Engineer: The target is a bacterial AraC effector-binding domain-containing protein.

Target sequence: MEAGQPAAPPPQANELPAQPGDPFGEEVEFAERRILSIKGGAGWENGFEALRQAFETVQAGLAERKLTADGKPVVVYLRADDAGFDFEAGIPVAGAPETADAPADDRLGIRRTPSGRAVRFTHRGAFDTMDRTYDAMTNLLDEKRLDVGEVYVEEYQTDPLTTPQDQLRVFIYVFPK

Starting minibinder: SSRFRRRRLATRIRFLKKRILFVQFYMALTAGTASPEEQEQLRRKLRRLRRELRKAKREYEAA

Folding the sequences together gives this model.
Amino acid sequence: MEAGQPAAPPPQANELPAQPGDPFGEEVEFAERRILSIKGGAGWENGFEALRQAFETVQAGLAERKLTADGKPVVVYLRADDAGFDFEAGIPVAGAPETADAPADDRLGIRRTPSGRAVRFTHRGAFDTMDRTYDAMTNLLDEKRLDVGEVYVEEYQTDPLTTPQDQLRVFIYVFPK
Amino acid sequence: SSRFRRRRLATRIRFLKKRILFVQFYMALTAGTASPEEQEQLRRKLRRLRRELRKAKREYEAA
Repeated sequence: MEAGQPAAPPPQANELPAQPGDPFGEEVEFAERRILSIKGGAGWENGFEALRQAFETVQAGLAERKLTADGKPVVVYLRADDAGFDFEAGIPVAGAPETADAPADDRLGIRRTPSGRAVRFTHRGAFDTMDRTYDAMTNLLDEKRLDVGEVYVEEYQTDPLTTPQDQLRVFIYVFPK
Repeated sequence: SSRFRRRRLATRIRFLKKRILFVQFYMALTAGTASPEEQEQLRRKLRRLRRELRKAKREYEAA
């Protein structure tokens, strides 16, 4: 067992092998995942609490439905406006029925993530430096003149609630058009 | 094209809002422990980000 500093983020089921160092602007194939998820919306000032509560609901649902987590928690950001944002918060699962229908409403249920060609970015550090990560992402996308869709994914490699706040590790995926 | 520029500006606006969210959250997390100097630095960052957001929104509307 290797005991060292966190290195390249651990692979998820849909990741390509990581190169040394944190990927920032790396093209990858993001495989579709089946996630136990809840849909929600939040104002920008209450967003963290809304996401925290959503994941508490998902965790309780895993236990209730006897589903096994099969990957890292994800937030799929669906759209945003001046008032806030809409999301799907979920955890990939193994053993979900192939024929399970996505709920018509926002309730907890099995949904599918986006899939296809993506660009992966890494945030390593504290919450207060997430703004620098998103700034660097925006600048790189502008420099490359890369047009991306409105949907993007955050994949939490470390538990944001229990990890020391300066040791977060998050993958961020955008999907070029 | 103006459609391409609008989509890039939409992305910039979306991520500026995420940046604001994280600064606000960190201010709340550290309200009891941050020095007055640290609190003021965070407030200055928040004001700058909000100014950038207003500029980006004006550019988006004009695009």

Analyst: Every structure and outcome here is a computed prediction, and none is confirmed by experiment.

Engineer: What do Lys17→Gln and Arg19→Tyr do together in the binder's first helix?

Analyst: Predicted affinity falls sharply. Originally Lys17 forms a salt bridge with target Asp82, and Arg19 with target Asp131 and Asp135. Both mutations remove positive charge, a plausible cause, but the variant cannot be placed reliably on the target, so its contacts are unknown.

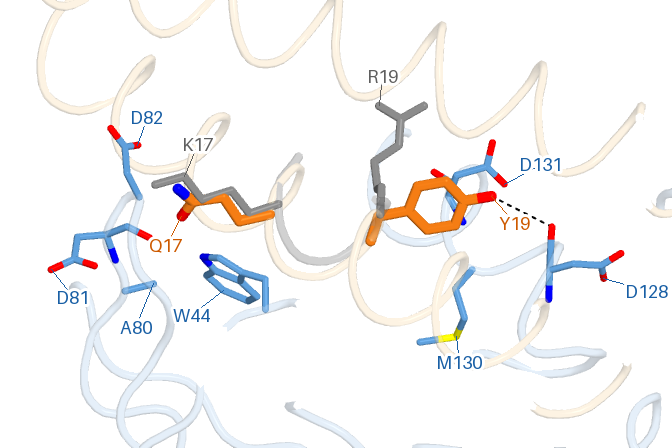
Lys17→Gln and Arg19→Tyr near target Trp44, Asp82 and Asp131, with old side chains gray, new ones orange and target residues blue. Dashes in these pictures mark polar contacts in a single prediction; the text counts only contacts that most of the models share.

Engineer: And Arg19→Leu alone?

Analyst: It also comes out far behind in the prediction, again without a dependable binding position. Leucine can reproduce neither arginine's salt bridges nor its hydrogen bond to the backbone of target Asp131, suggesting that this acidic patch needs a positive partner. The starting design remains the current lead.

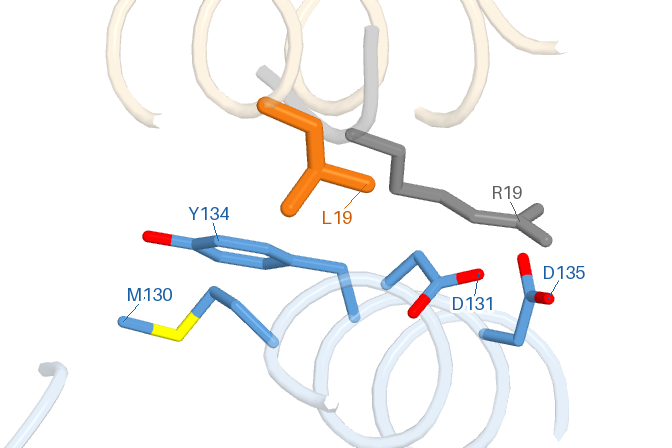
Arg19→Leu beside target Asp131, Tyr134 and Asp135.

Engineer: What about Gln24→Ala, further along that helix?

Analyst: Predicted affinity is essentially unchanged, and the mutation is not kept. Glutamine only grazes target Trp44 and Glu45, and alanine makes no lasting contact, so there seems little to lose.

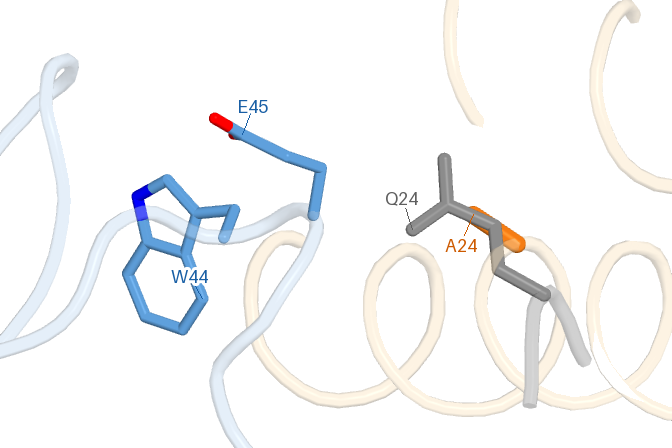
Gln24→Ala near target Trp44 and Glu45.

Engineer: How does Phe22→His fare?

Analyst: Predicted affinity rises sharply, making this the current lead. Histidine still rests against target Phe127, Met130 and Tyr134, and adds a hydrogen bond to target Glu154. A ring with polar nitrogens probably suits a hydrophobic pocket bordered by an acid.

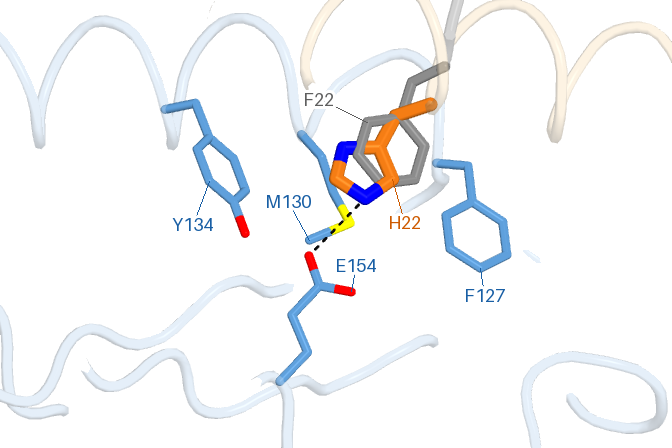
Phe22→His among target Phe127, Met130, Tyr134 and Glu154.

Engineer: With His22 in place, what follows from Arg12→Lys and Phe25→Gln?

Analyst: The pair lands far behind in the prediction and is dropped. Either residue at binder position 12 touches target Thr138. Phe25 lies against target Gly47, Phe48, Leu51 and Phe127, whereas glutamine reaches only the phenylalanines. A polar group on this oily surface is the likelier problem, though the mutations are not separated.

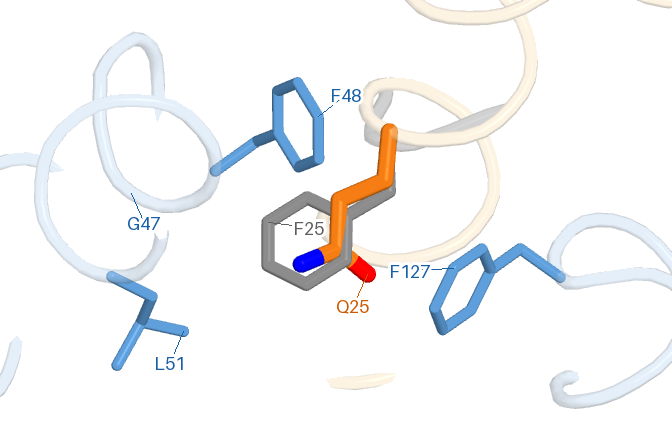
Phe25→Gln with target Gly47, Phe48, Leu51 and Phe127.

Engineer: And Arg12→His with Arg14→Gln?

Analyst: Predicted affinity falls steeply, so neither stays. His12 only brushes target Thr138. Gln14 exchanges arginine's packing against target Glu150 and Tyr152 for a hydrogen bond to the Glu150 backbone, and binder Phe15 also leaves Tyr152. Lost packing or reduced positive charge near an acidic surface could be responsible.

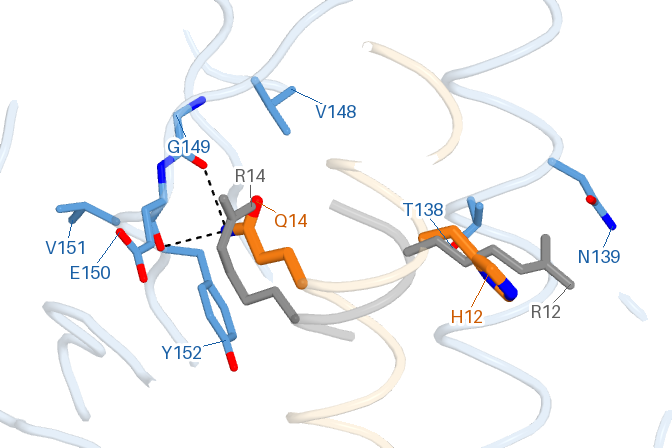
Arg12→His and Arg14→Gln near target Thr138, Glu150 and Tyr152.

Engineer: What happens with Lys17→Phe and Gln24→Lys?

Analyst: This variant comes out ahead in the prediction and becomes the current lead. Phe17 gives up the salt bridge to target Asp82 and a backbone hydrogen bond to Asp81, instead lying against both residues and Trp44. Lys24 turns a hydrogen bond with target Glu45 into a salt bridge. Either the broad ring or the new charge pair could supply the gain.

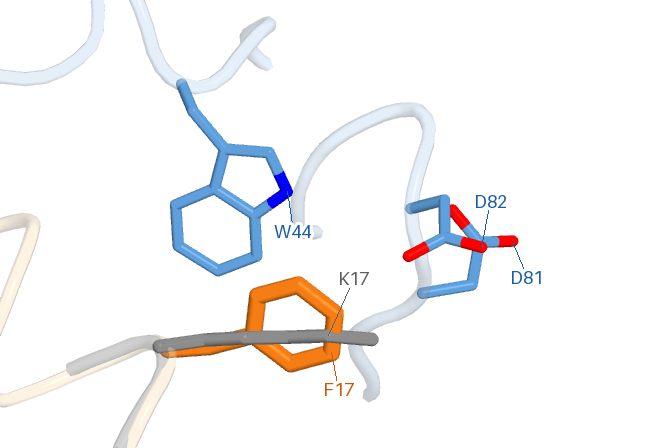
Lys17→Phe beside target Trp44, Asp81 and Asp82.

Engineer: How about Phe17→Leu, plus Lys45→Ile in the binder's second helix?

Analyst: Predicted affinity falls, and the current lead stands. Leu17 retains target Trp44 but loses Asp81 and Asp82. Ile45 forfeits lysine's hydrogen bond to the backbone of target Asp128 and hardly reaches Asp131. Either mutation might account for the drop.

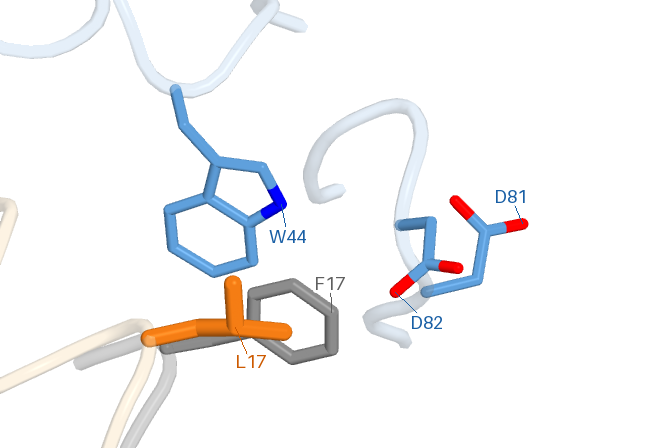
Phe17→Leu near target Trp44, Asp81 and Asp82.

Engineer: And Phe17→His by itself?

Analyst: It comes out level in the prediction, so Phe17 stays. Histidine also loses the packing against target Asp81 and Asp82, but it both touches Trp44 and hydrogen-bonds to it. That bond may compensate, or a flat ring beside tryptophan may be what matters.

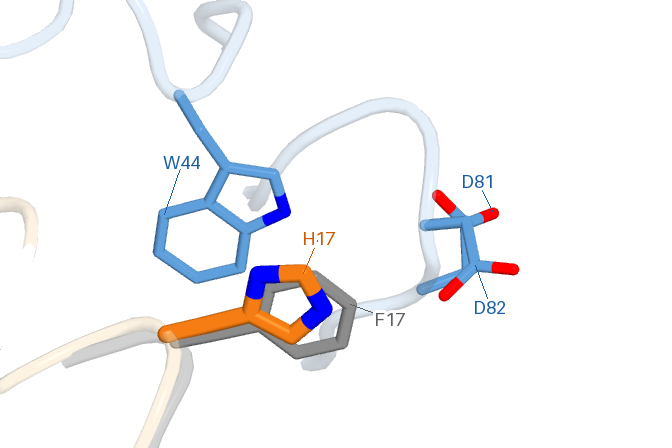
Phe17→His with target Trp44, Asp81 and Asp82.

Engineer: What do Arg8→Met and Arg14→Lys do, earlier in the first helix?

Analyst: Predicted affinity holds steady, and neither is adopted. Met8 replaces a salt bridge to target Asp142 with packing against Leu141, Asp142 and Leu146. Lys14 keeps target Tyr152 and hydrogen-bonds to the backbone of Gly149 and Glu150. Unlike glutamine, it preserves the positive charge, which may help.

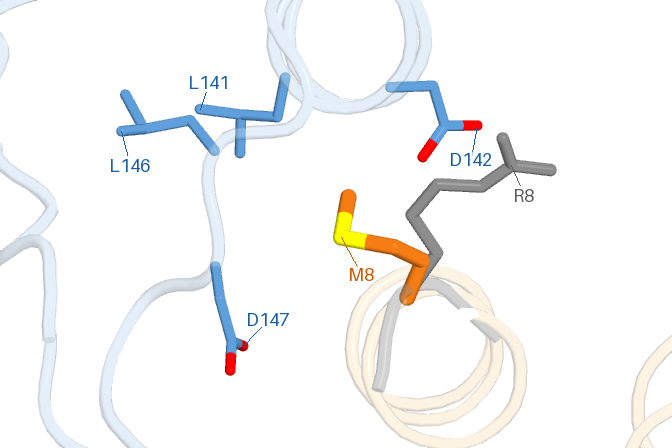
Arg8→Met near target Leu141, Asp142 and Leu146.

Engineer: What about Lys18→Val, in the middle of that helix?

Analyst: Predicted affinity rises, and Val18 joins the current lead. Lysine hydrogen-bonds to target Tyr77, touches Tyr152 and forms a salt bridge with Glu154. Valine keeps only the packing against target Tyr77 and Tyr134, so contacts alone do not explain the gain. Perhaps stripping water from a charged group among these rings costs more than its bonds repay.

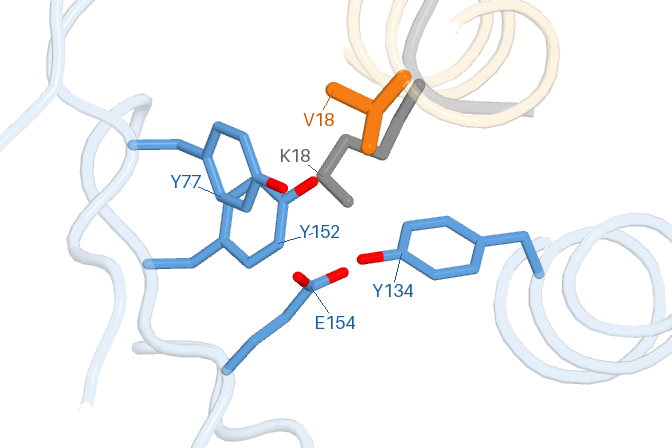
Lys18→Val among target Tyr77, Tyr134, Tyr152 and Glu154.

Engineer: How do Phe15→Ser and Leu29→Ile compare?

Analyst: They roughly tie with the current lead in the prediction and are not kept. Ser15 trades ring packing against target Tyr134, Met137 and Tyr152 for a hydrogen bond to Thr138. Ile29 retains target Phe48 and Phe127 and adds Gln165. The ring may be dispensable, or the mutations may offset each other.

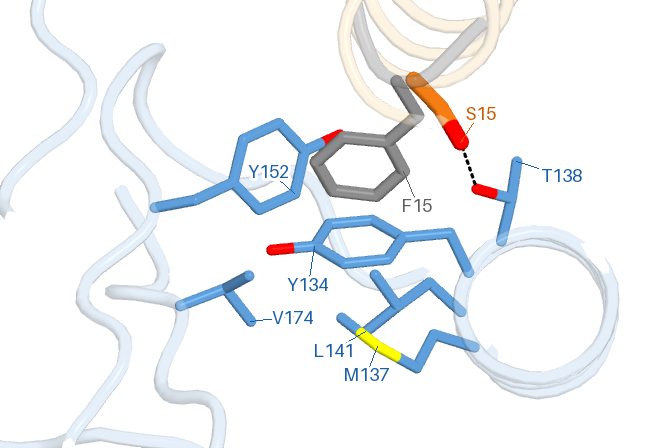
Phe15→Ser near target Tyr134, Met137, Thr138 and Tyr152.

Engineer: And Leu21→Phe with Leu29→Glu?

Analyst: That variant comes out behind in the prediction, so both leucines stay. Phe21 adds target Phe48 and Leu51 to leucine's Trp44, Gly47 and Phe85, while binder Phe25 loses Leu51. Glu29 leaves target Phe48 and Phe127 for a salt bridge with Arg52. Crowding by the larger ring or lost hydrophobic cover could outweigh the new contacts.

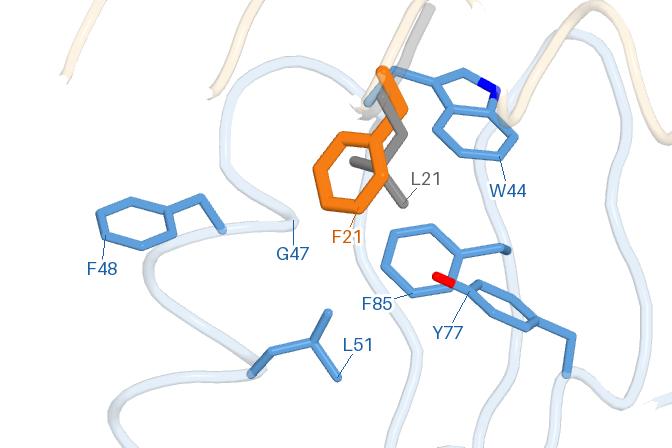
Leu21→Phe among target Trp44, Phe48, Leu51 and Phe85.

Engineer: What comes of Arg12→Lys with Lys45→Val?

Analyst: Predicted affinity scarcely moves, leaving the current lead in place. Lys12 keeps target Thr138 without arginine's salt bridge to Asp142, and Val45 loses the backbone hydrogen bond to target Asp128. Neither bond appears essential, which points toward Phe25→Gln, and more tentatively Phe17→Leu, as causes of the earlier drops.

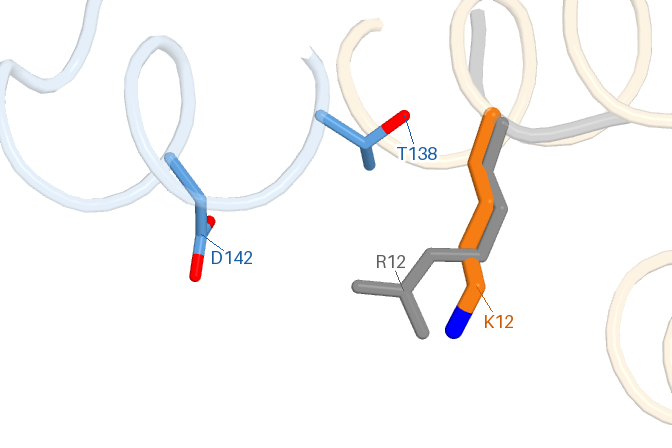
Arg12→Lys beside target Thr138 and Asp142.

Engineer: What does Lys57→Leu do in the second helix?

Analyst: Predicted affinity falls, so Lys57 is retained. Its salt bridge to target Asp82 disappears, and leucine finds no stable contact in exchange. That acidic loop apparently favors a positive neighbor.

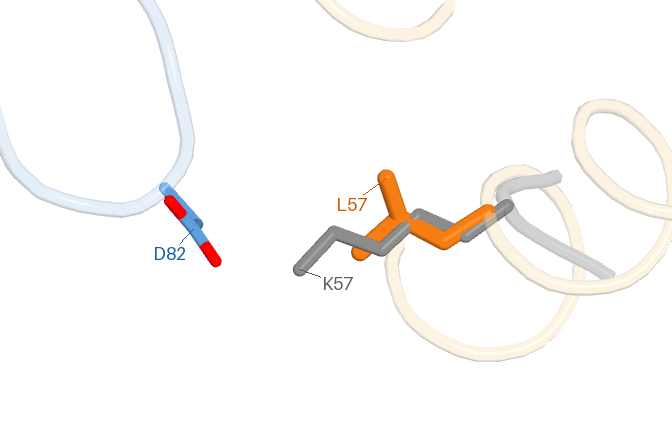
Lys57→Leu near target Asp82.

Engineer: And Arg8→His, with Leu42→Ala in the second helix?

Analyst: The pair comes out ahead in the prediction and enters the current lead. His8 loses the salt bridge to target Asp142 but nestles against Thr138, Leu141 and Asp142. Ala42 gives up leucine's contact with target Asp128, which binder Val23 now touches, and binder Phe4 and Leu29 gain target Leu146 and Leu161, respectively. The binder may settle more snugly, though neither mutation can be credited alone.

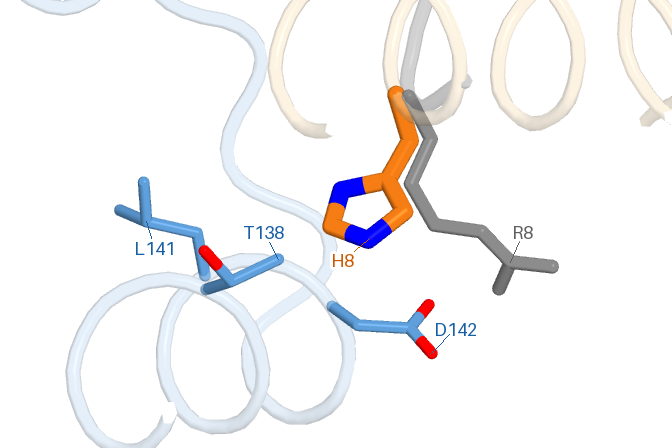
Arg8→His beside target Thr138, Leu141 and Asp142.

Engineer: Which design is best overall?

Analyst: This one, which is far ahead of the start in the prediction and has a confidently modelled interface. It carries Arg8→His, Lys17→Phe, Lys18→Val, Phe22→His, Gln24→Lys and Leu42→Ala.

Final sequence: SSRFRRRHLATRIRFLFVRILHVKFYMALTAGTASPEEQEQARRKLRRLRRELRKAKREYEAA

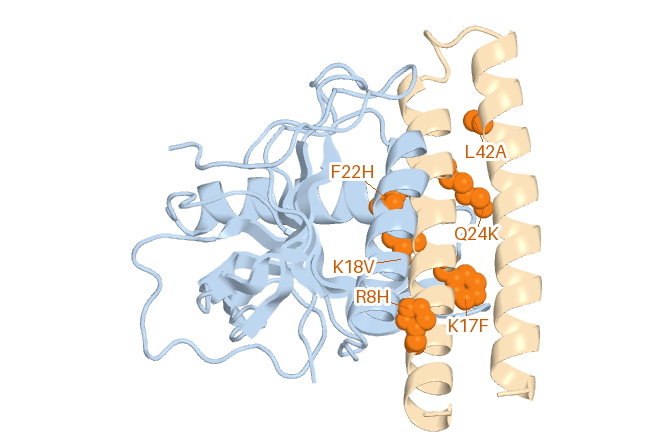
The final complex, with the target pale blue, the binder pale orange and mutated side chains as orange spheres.

Engineer: What does this target want from a binder?

Analyst: The predictions favor a first helix with a largely hydrophobic face, supported by positive charges at the target's acidic patches. Single mutations give the clearest evidence: a hydrogen-bonding ring at binder position 22 toward target Glu154, a small nonpolar residue at 18 among the target's tyrosines, arginine at 19 for target Asp131 and Asp135, and lysine at 57 for target Asp82.

Less directly, they favor an aromatic ring at binder position 17 against target Trp44, and binder Leu21, Phe25 and Leu29 across the hydrophobic surface around target Phe48 and Phe127. Binder His8, Lys24 and Ala42 belong to favorable pairs, and position 14 may prefer a positive charge.

The changes to avoid are uncharged replacements at binder positions 19 and 57 and, probably, polar side chains at 25 and 29 or extra bulk at 21. A salt bridge is not automatically worth keeping: at position 18, predicted affinity is higher with valine, which makes none.